# Reading an Interface: A Small Helical Binder on ACSF2

Target, medium-chain acyl-CoA ligase ACSF2 (mitochondrial-like) from Amphiura filiformis, possibly one domain of it: MMDQAGFLTIKGRKKANILKEGVNLIPAELESVLYKHSKVHAAMVVGLPDERVGEEICACIRVDKTASPTEDEIREFCRGKVHTLLIPKYILFLDEFPTTTTGKFSLMEVTRIAKEKFNVE

Starting binder, 83 residues: SNEYKKEIIKFLEKIIEKFNEKDVVEYLKKALEIAEKNKLNFASNMLESMLEYAEYLIKNGEKIDEEDFKDLAERIIFIVKNE

This is the structural model for those sequences.
Amino acid sequence: MMDQAGFLTIKGRKKANILKEGVNLIPAELESVLYKHSKVHAAMVVGLPDERVGEEICACIRVDKTASPTEDEIREFCRGKVHTLLIPKYILFLDEFPTTTTGKFSLMEVTRIAKEKFNVE
Amino acid sequence: SNEYKKEIIKFLEKIIEKFNEKDVVEYLKKALEIAEKNKLNFASNMLESMLEYAEYLIKNGEKIDEEDFKDLAERIIFIVKNE
């Protein structure tokens, strides 16, 4: 059964699109590109509230322990490979991603850390 | 032994060797199930993103880029072998 918005929702797999400047952006598109970067070991792309554009793009990245990419290096890697609006304004490098008790990376906790880091509510 | 890793790699190799959009989603689902069951966190993270993007493209009538998905599959094989 479709939900009220007419979308097909699969329980346990719902991942919110990011709405930026009226455009629905797919976090998985940017994540898929990020994984092609040899220095990226884990990535979660989240939307952060932004008064001007609705939501901004935050790329939360765990890097290879021998690597130290810069934010500009990551953005340049993404240019031309994703929708232009998906180029992340915010990049958060984490030594470890928080996990749930089942061992999966926690989207909720990663989002909370990103909001705190960049002073967004 | 690491039989579950070999099984994941076999599904990913099928994506690389014989690309077919319908089979890609099936192979990713099977690989993801095995990776999650065996707590391969990095592989599961990559597989989940790859699967979600593939399903989105299919739902919206868009083609899955063969070169991009083969590159992703090779990257995940590397992660599985070293995780």

## The site

The binder lays helices 2, 3 and 4 against the target. Its helix 3 faces target residues Y35, H41, A42 and A43, the loop at G103, K104 and F105, and the helix carrying A28, E29 and E31. Its helix 4 runs beside target residues S32, K36 and the loop that follows. The site mixes greasy patches with several positive charges: K36, R62 and K104.

Both the structures and the changes in binding described here come from a computer model judging predicted interfaces; nothing has been measured. Each variant is compared with the parent, the best design so far.

## The K104 loop and Y35

Problem: Binder residue 36 sits on helix 2, facing the target's K104 loop. What happens with E to M at position 36, which trades a charge for a greasy side chain?

Solution: Predicted affinity is much lower, and the parent stays. In the parent, E36 forms a salt bridge with K104. The model cannot place M36 reliably, so its new contacts are unknown. A likely reason is that methionine has no charge to offer the lysine.

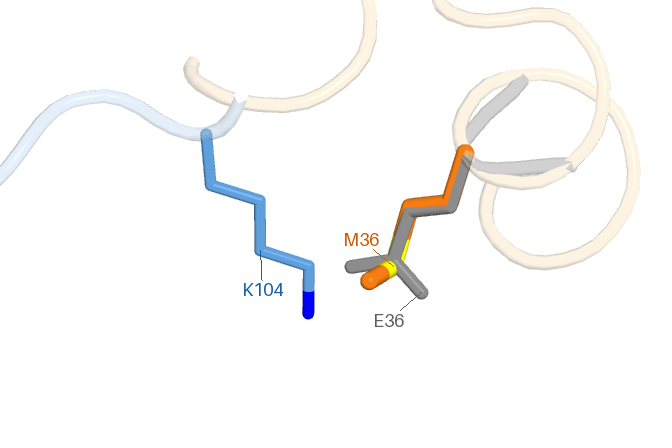
E to M at position 36, laid onto the earlier design's pose, with the old side chain gray, the new one orange and the target's K104 blue. Only one of the repeated predictions is pictured each time, with dashes for its possible hydrogen bonds; only those that persist from model to model count as bonds in the text.

Problem: Two edits come together: N to S at position 45, mid-helix 3, and L to V at position 72 on helix 4. Can smaller side chains do the same work?

Solution: The variant is less likely to bind, by the model, so the parent is kept. N45 bonds to Y35 through both its backbone and its side chain, and its side chain also reaches the backbone of A43. S45 keeps only the side-chain bond to Y35 and the contact with F105. V72 still touches K36 but loses S32. Both edits shorten the binder's reach, which may explain the drop; their shares can't be separated.

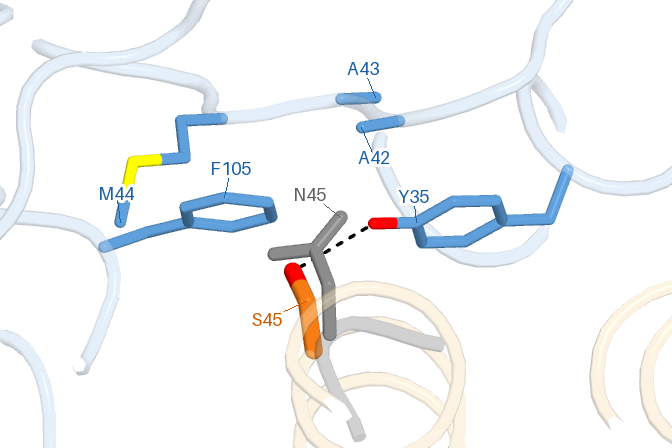
N to S at position 45, near the target's Y35, A42, A43, M44 and F105.

Problem: Here E to L at position 36 is paired with K to R at position 39, in the binder loop after helix 2. Does leucine suit the spot facing K104?

Solution: The pair is expected to reduce affinity by a wide margin, and the parent remains. Neither new side chain is placed with confidence. K39 made only slight contact with T102, whereas E36 held the salt bridge to K104. As with methionine, the missing negative charge is the likelier cause, though the pair doesn't prove it.

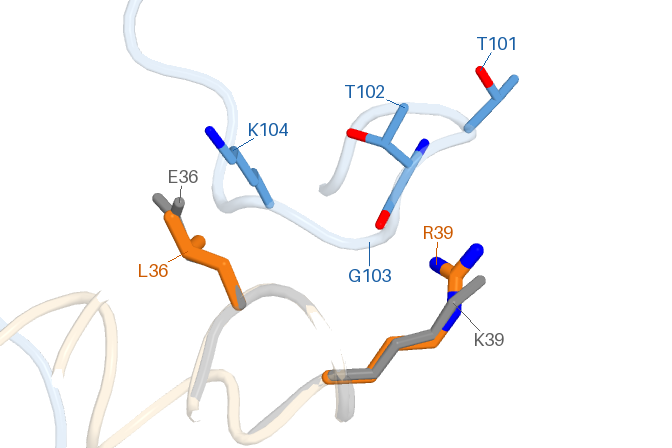
E to L at position 36 and K to R at position 39, laid onto the earlier design's pose, with target residues T101, T102, G103 and K104.

Problem: N to S at position 45 returns, now with E to Q at position 55, further along helix 3. How does this pairing fare?

Solution: Much lower predicted affinity; the parent is unchanged. The model gives no dependable placement for either new residue. Serine again replaces an asparagine that bonds to Y35 and A43, while E55 only grazed R13. The contacts don't show why this pairing falls further than the previous one with S45.

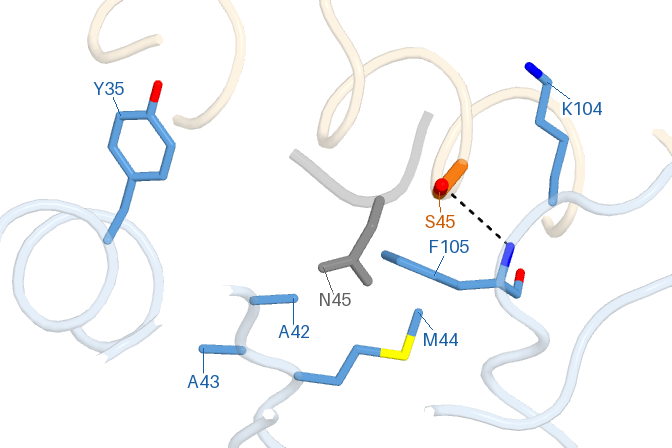
N to S at position 45, with target residues Y35, A42, A43, M44, K104 and F105.

## The strand at H41 and R62, and the K36 helix

Problem: Two edits are made: F to D at position 42 on helix 3, and I to F at position 79 near the end of helix 4. What does moving the aromatic ring from one helix to the other do?

Solution: Predicted affinity is higher, and both edits are carried into the new parent. F42 lay against H41, A42, R62 and F105; D42 gives up that greasy contact for a salt bridge with R62. F79 now rests firmly on H41, which I79 hardly reached. Opposite charges meeting at R62 plausibly help, but the two edits were not tested apart.

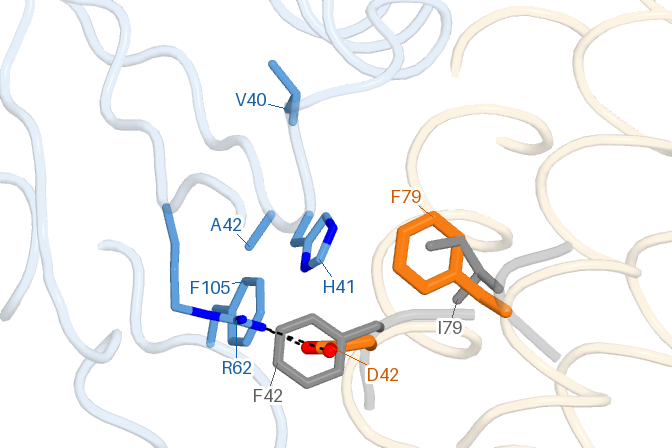
F to D at position 42 and I to F at position 79, around the target's V40, H41, A42, R62 and F105.

Problem: D to E at position 71, on helix 4, lengthens the side chain and keeps its charge. Does the extra length matter?

Solution: This single edit is expected to enhance affinity, and E71 joins the parent. D71 had no lasting contact with the target, while E71 lies against K36. The longer acid probably brings its negative charge closer to the lysine.

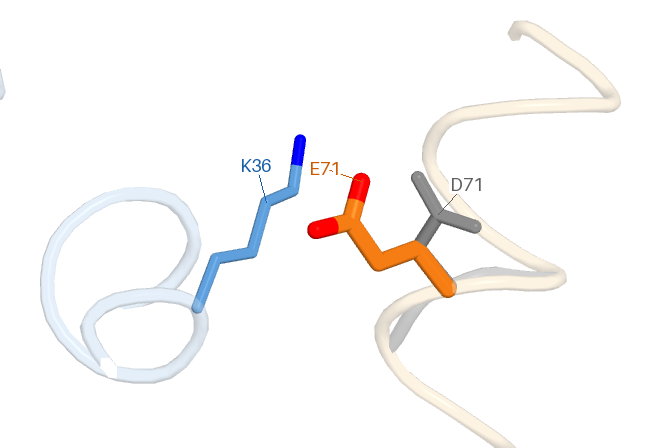
D to E at position 71, beside the target's K36.

Problem: E to L at position 52 on helix 3 is combined with L to R at position 72 on helix 4. Can the greasy and charged roles be swapped between helices?

Solution: The model makes this variant far less likely to bind, so the parent holds. R72 gains hydrogen bonds to S32 and touches Y35, but no longer covers K36. L52 loses E52's contact with K14. Elsewhere, E48 loses its salt bridge with K104 and E71 its hold on K36. Those lost charge contacts may outweigh the new hydrogen bonds.

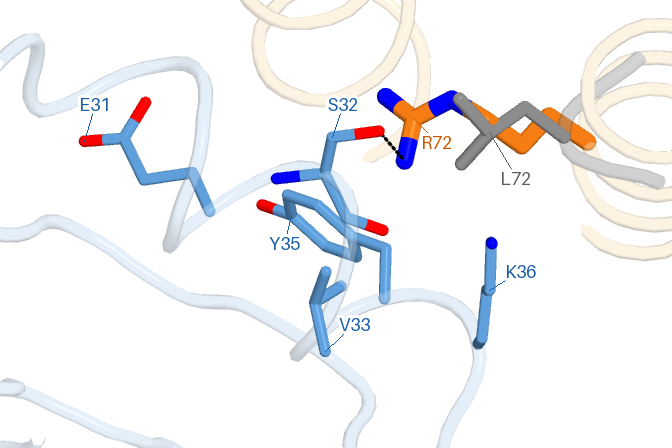
L to R at position 72, with target residues E31, S32, V33, Y35 and K36.

## Along helix 3

Problem: M to L at position 46 exchanges one greasy side chain for another of similar size. Does the target notice?

Solution: Barely: predicted affinity is about the same, and the parent keeps M46. Both side chains rest on Y35. Methionine and leucine are alike in size and greasiness, which fits the result.

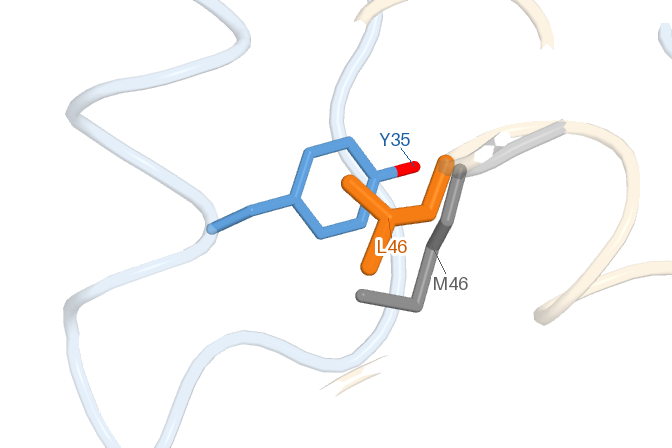
M to L at position 46, against the target's Y35.

Problem: D to W at position 42 arrives with E to D at position 55. Would a large aromatic side chain do better by R62?

Solution: Predicted affinity drops steeply, and the parent stays. W42 covers A42, R62 and F105, but the salt bridge from D42 to R62 is gone, and the binder shifts on the target. D55 loses E55's faint touch on I10. Losing the charge pair is a plausible cause, though the second edit clouds it.

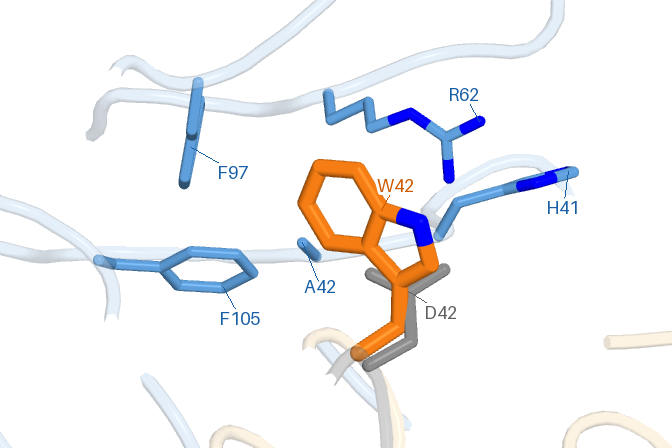
D to W at position 42, with target residues H41, A42, R62, F97 and F105.

Problem: Y to E at position 53 and E to Q at position 55 are tried together. Can an acid replace the tyrosine here?

Solution: The pair is expected to reduce affinity heavily; the parent is retained. Y53 lies over A28 and E29, and neither replacement is placed with confidence. An acid near the target's E29 would put like charges together, a likely part of the problem.

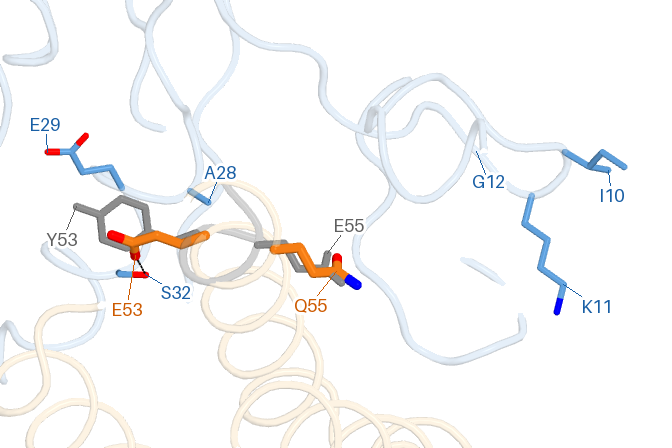
Y to E at position 53 and E to Q at position 55, near the target's I10, K11, G12, A28, E29 and S32.

## Across helices 3 and 4

Problem: E to Q at position 52 accompanies R to Y at position 75, on helix 4. Can tyrosine stand in for arginine?

Solution: By the model, binding becomes much less likely, and the parent is kept. The R75 side chain bonds to the backbone of Y35, H37 and V40 and lies against S38. The model has no trustworthy position for Y75 or Q52. Tyrosine has fewer hydrogen-bonding groups than arginine, so it may not replace that network.

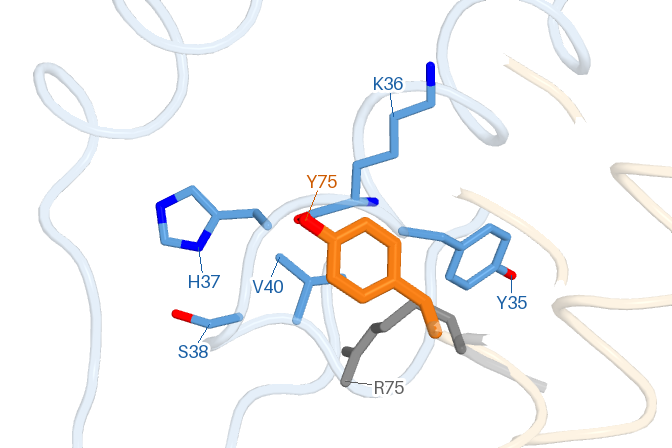
R to Y at position 75, with target residues Y35, K36, H37, S38 and V40.

Problem: N to Q at position 45 is joined by E to Q at position 52. Does a longer amide work where serine was tried before?

Solution: Predicted affinity is lower, and the parent stands. Q45 reaches the backbone of A43 and still touches F105, and Q52 still touches K14. N41 also gains a bond to the backbone of G103. Against these, E48 loses its salt bridge with K104, which may account for the drop.

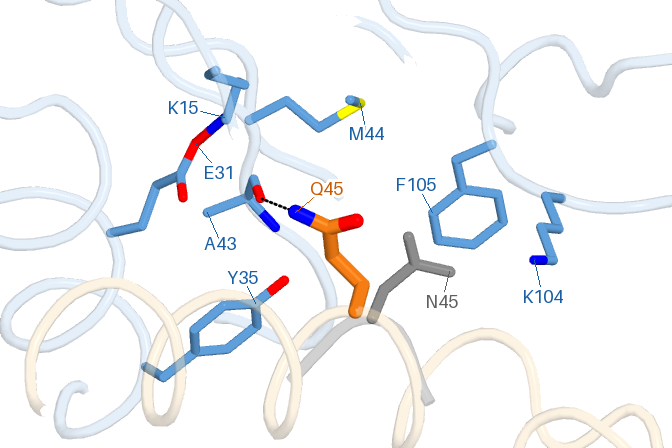
N to Q at position 45, with target residues K15, E31, Y35, A43, M44, K104 and F105.

Problem: E to Q at position 55 is paired with D to A at position 68, on helix 4. How much does the acid at 68 contribute?

Solution: The variant is less likely to bind, by the model, so nothing is carried forward. D68 forms a salt bridge with K36; A68 scarcely reaches it. Q55 loses a faint touch on I10. N45 gains bonds to Y35 and A43, yet the total still falls, perhaps because alanine cannot pair with the lysine's charge.

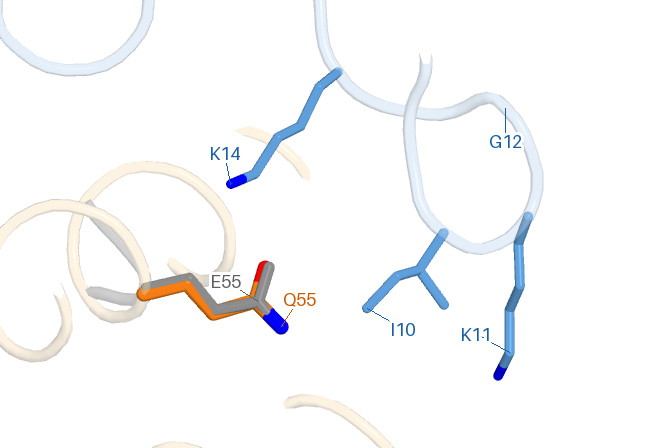
E to Q at position 55, near the target's I10, K11, G12 and K14.

Problem: M to L at position 46 comes back, now with I to A at position 76 on helix 4. Does the company change the result?

Solution: Predicted affinity rises, and both edits enter the parent. L46 rests on Y35 as M46 did, and residue 76 has no lasting target contact before or after. Since leucine alone made little difference, the gain points to A76 or to the combination. The contacts don't explain it.

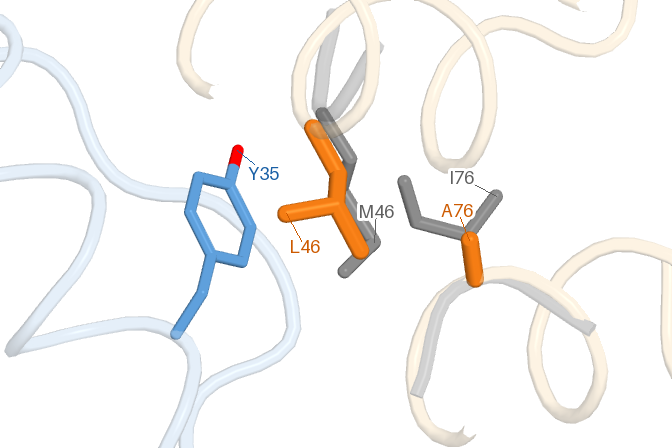
M to L at position 46 and I to A at position 76, near the target's Y35.

## The G103 loop and the K36 edge

Problem: E to D at position 26 on helix 2 is tried with N to Y at position 41, at the start of helix 3. Is there room for an aromatic ring beside G103?

Solution: There seems to be, but predicted affinity is essentially unchanged, and the parent stays. N41 only grazed G103 and F105, while Y41 settles against G103. Residue 26 has no lasting target contact either way. More contact here brings no clear benefit.

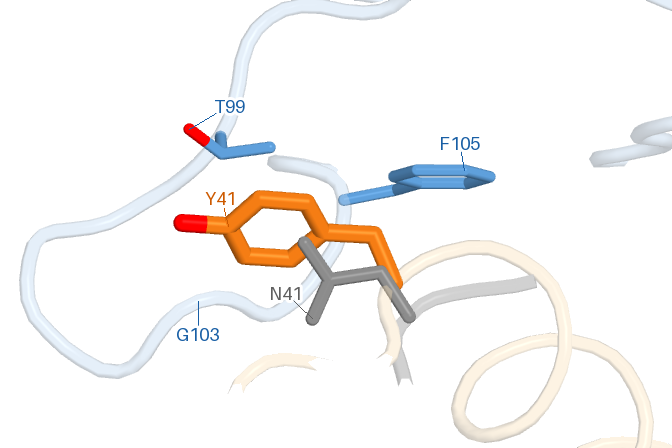
N to Y at position 41, with target residues T99, G103 and F105.

Problem: N to Y at position 41 appears again, with R to K at position 75. Is lysine close enough to arginine?

Solution: By the model, yes: the variant is about as likely to bind as the parent, which is kept. K75 still bonds to the backbone of Y35, H37 and V40, and Y41 again lies against G103. Lysine shares arginine's positive charge and length, which fits the near tie.

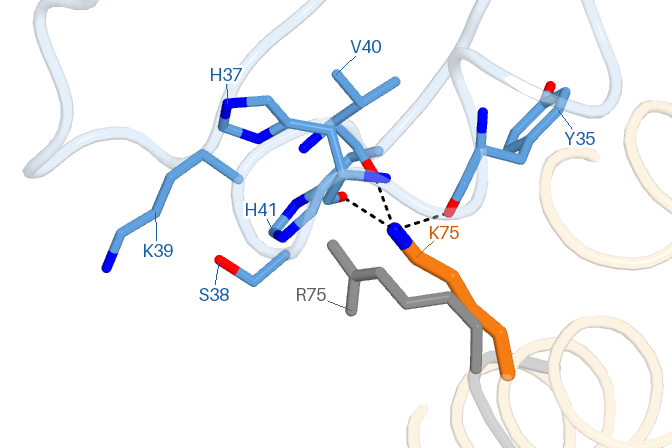
R to K at position 75, with target residues Y35, H37, S38, K39, V40 and H41.

Problem: E to D at position 71 and L to Q at position 72 change neighbours on helix 4. Can this edge be made shorter and more polar?

Solution: Predicted affinity is far lower, and the parent remains. E71 lies against K36, and L72 covers S32 and K36; neither replacement is placed confidently. A shorter acid and a less greasy neighbour probably both weaken the cover over K36, but their shares are unknown.

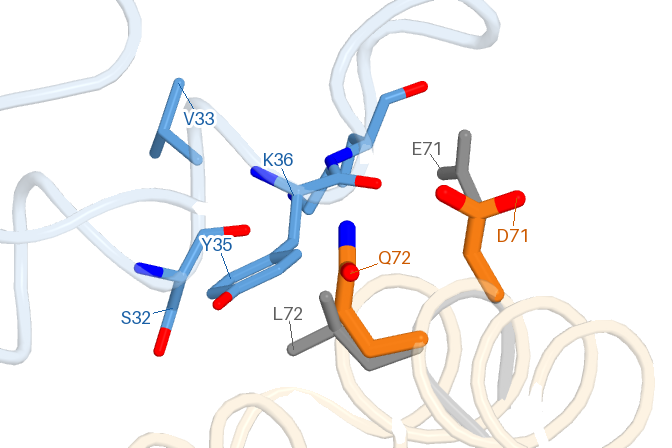
L to Q at position 72 and E to D at position 71, laid onto the earlier design's pose, with target residues S32, V33, Y35 and K36.

## The assembled interface

The last parent is the best design overall, with far higher predicted affinity than the start. It carries F42D, I79F, D71E, M46L and I76A.

Final design: SNEYKKEIIKFLEKIIEKFNEKDVVEYLKKALEIAEKNKLNDASNLLESMLEYAEYLIKNGEKIDEEDFKELAERAIFFVKNE

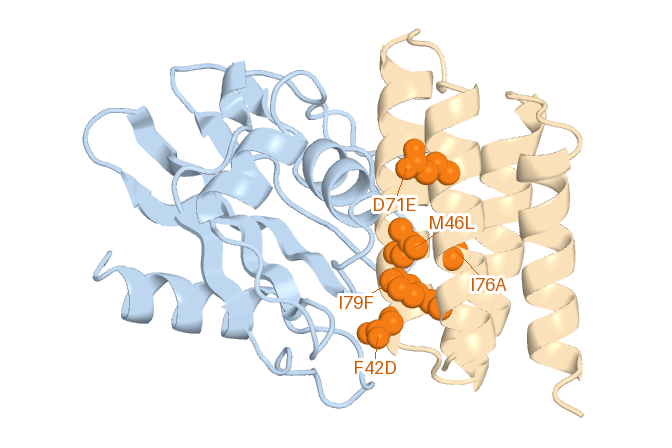
The whole final complex, with the target pale blue, the binder pale orange and the side chains that differ from the start as orange spheres.

## What this target wants from a binder

The predictions favor acids facing the target's positive charges. E36 opposite K104 is the clearest case: methionine alone costs a great deal, and leucine does too in a pair. Glutamate at 71 beats aspartate beside K36 when tested alone. D68 by K36 and D42 by R62 also look valuable, though both were only tested alongside other edits.

Around Y35, the predictions favor asparagine at 45, since serine and glutamine both came with losses, always in company. Position 46 accepts methionine or leucine. Position 72 favors leucine: valine, arginine and glutamine all appeared in weaker pairs. Position 75 favors a long, positive side chain, arginine or lysine, over tyrosine. Y53 suits A28 and E29 better than an acid seems to, and F79 covers Y35 and H41.

Avoid removing an acid that faces a lysine, placing one near E29, or trading the charge at 42 for bulk. Extra contact is no guarantee: tyrosine at 41 touches more and gains nothing clear. Nor does every gain show in the contacts, as the pair with A76 reminds us.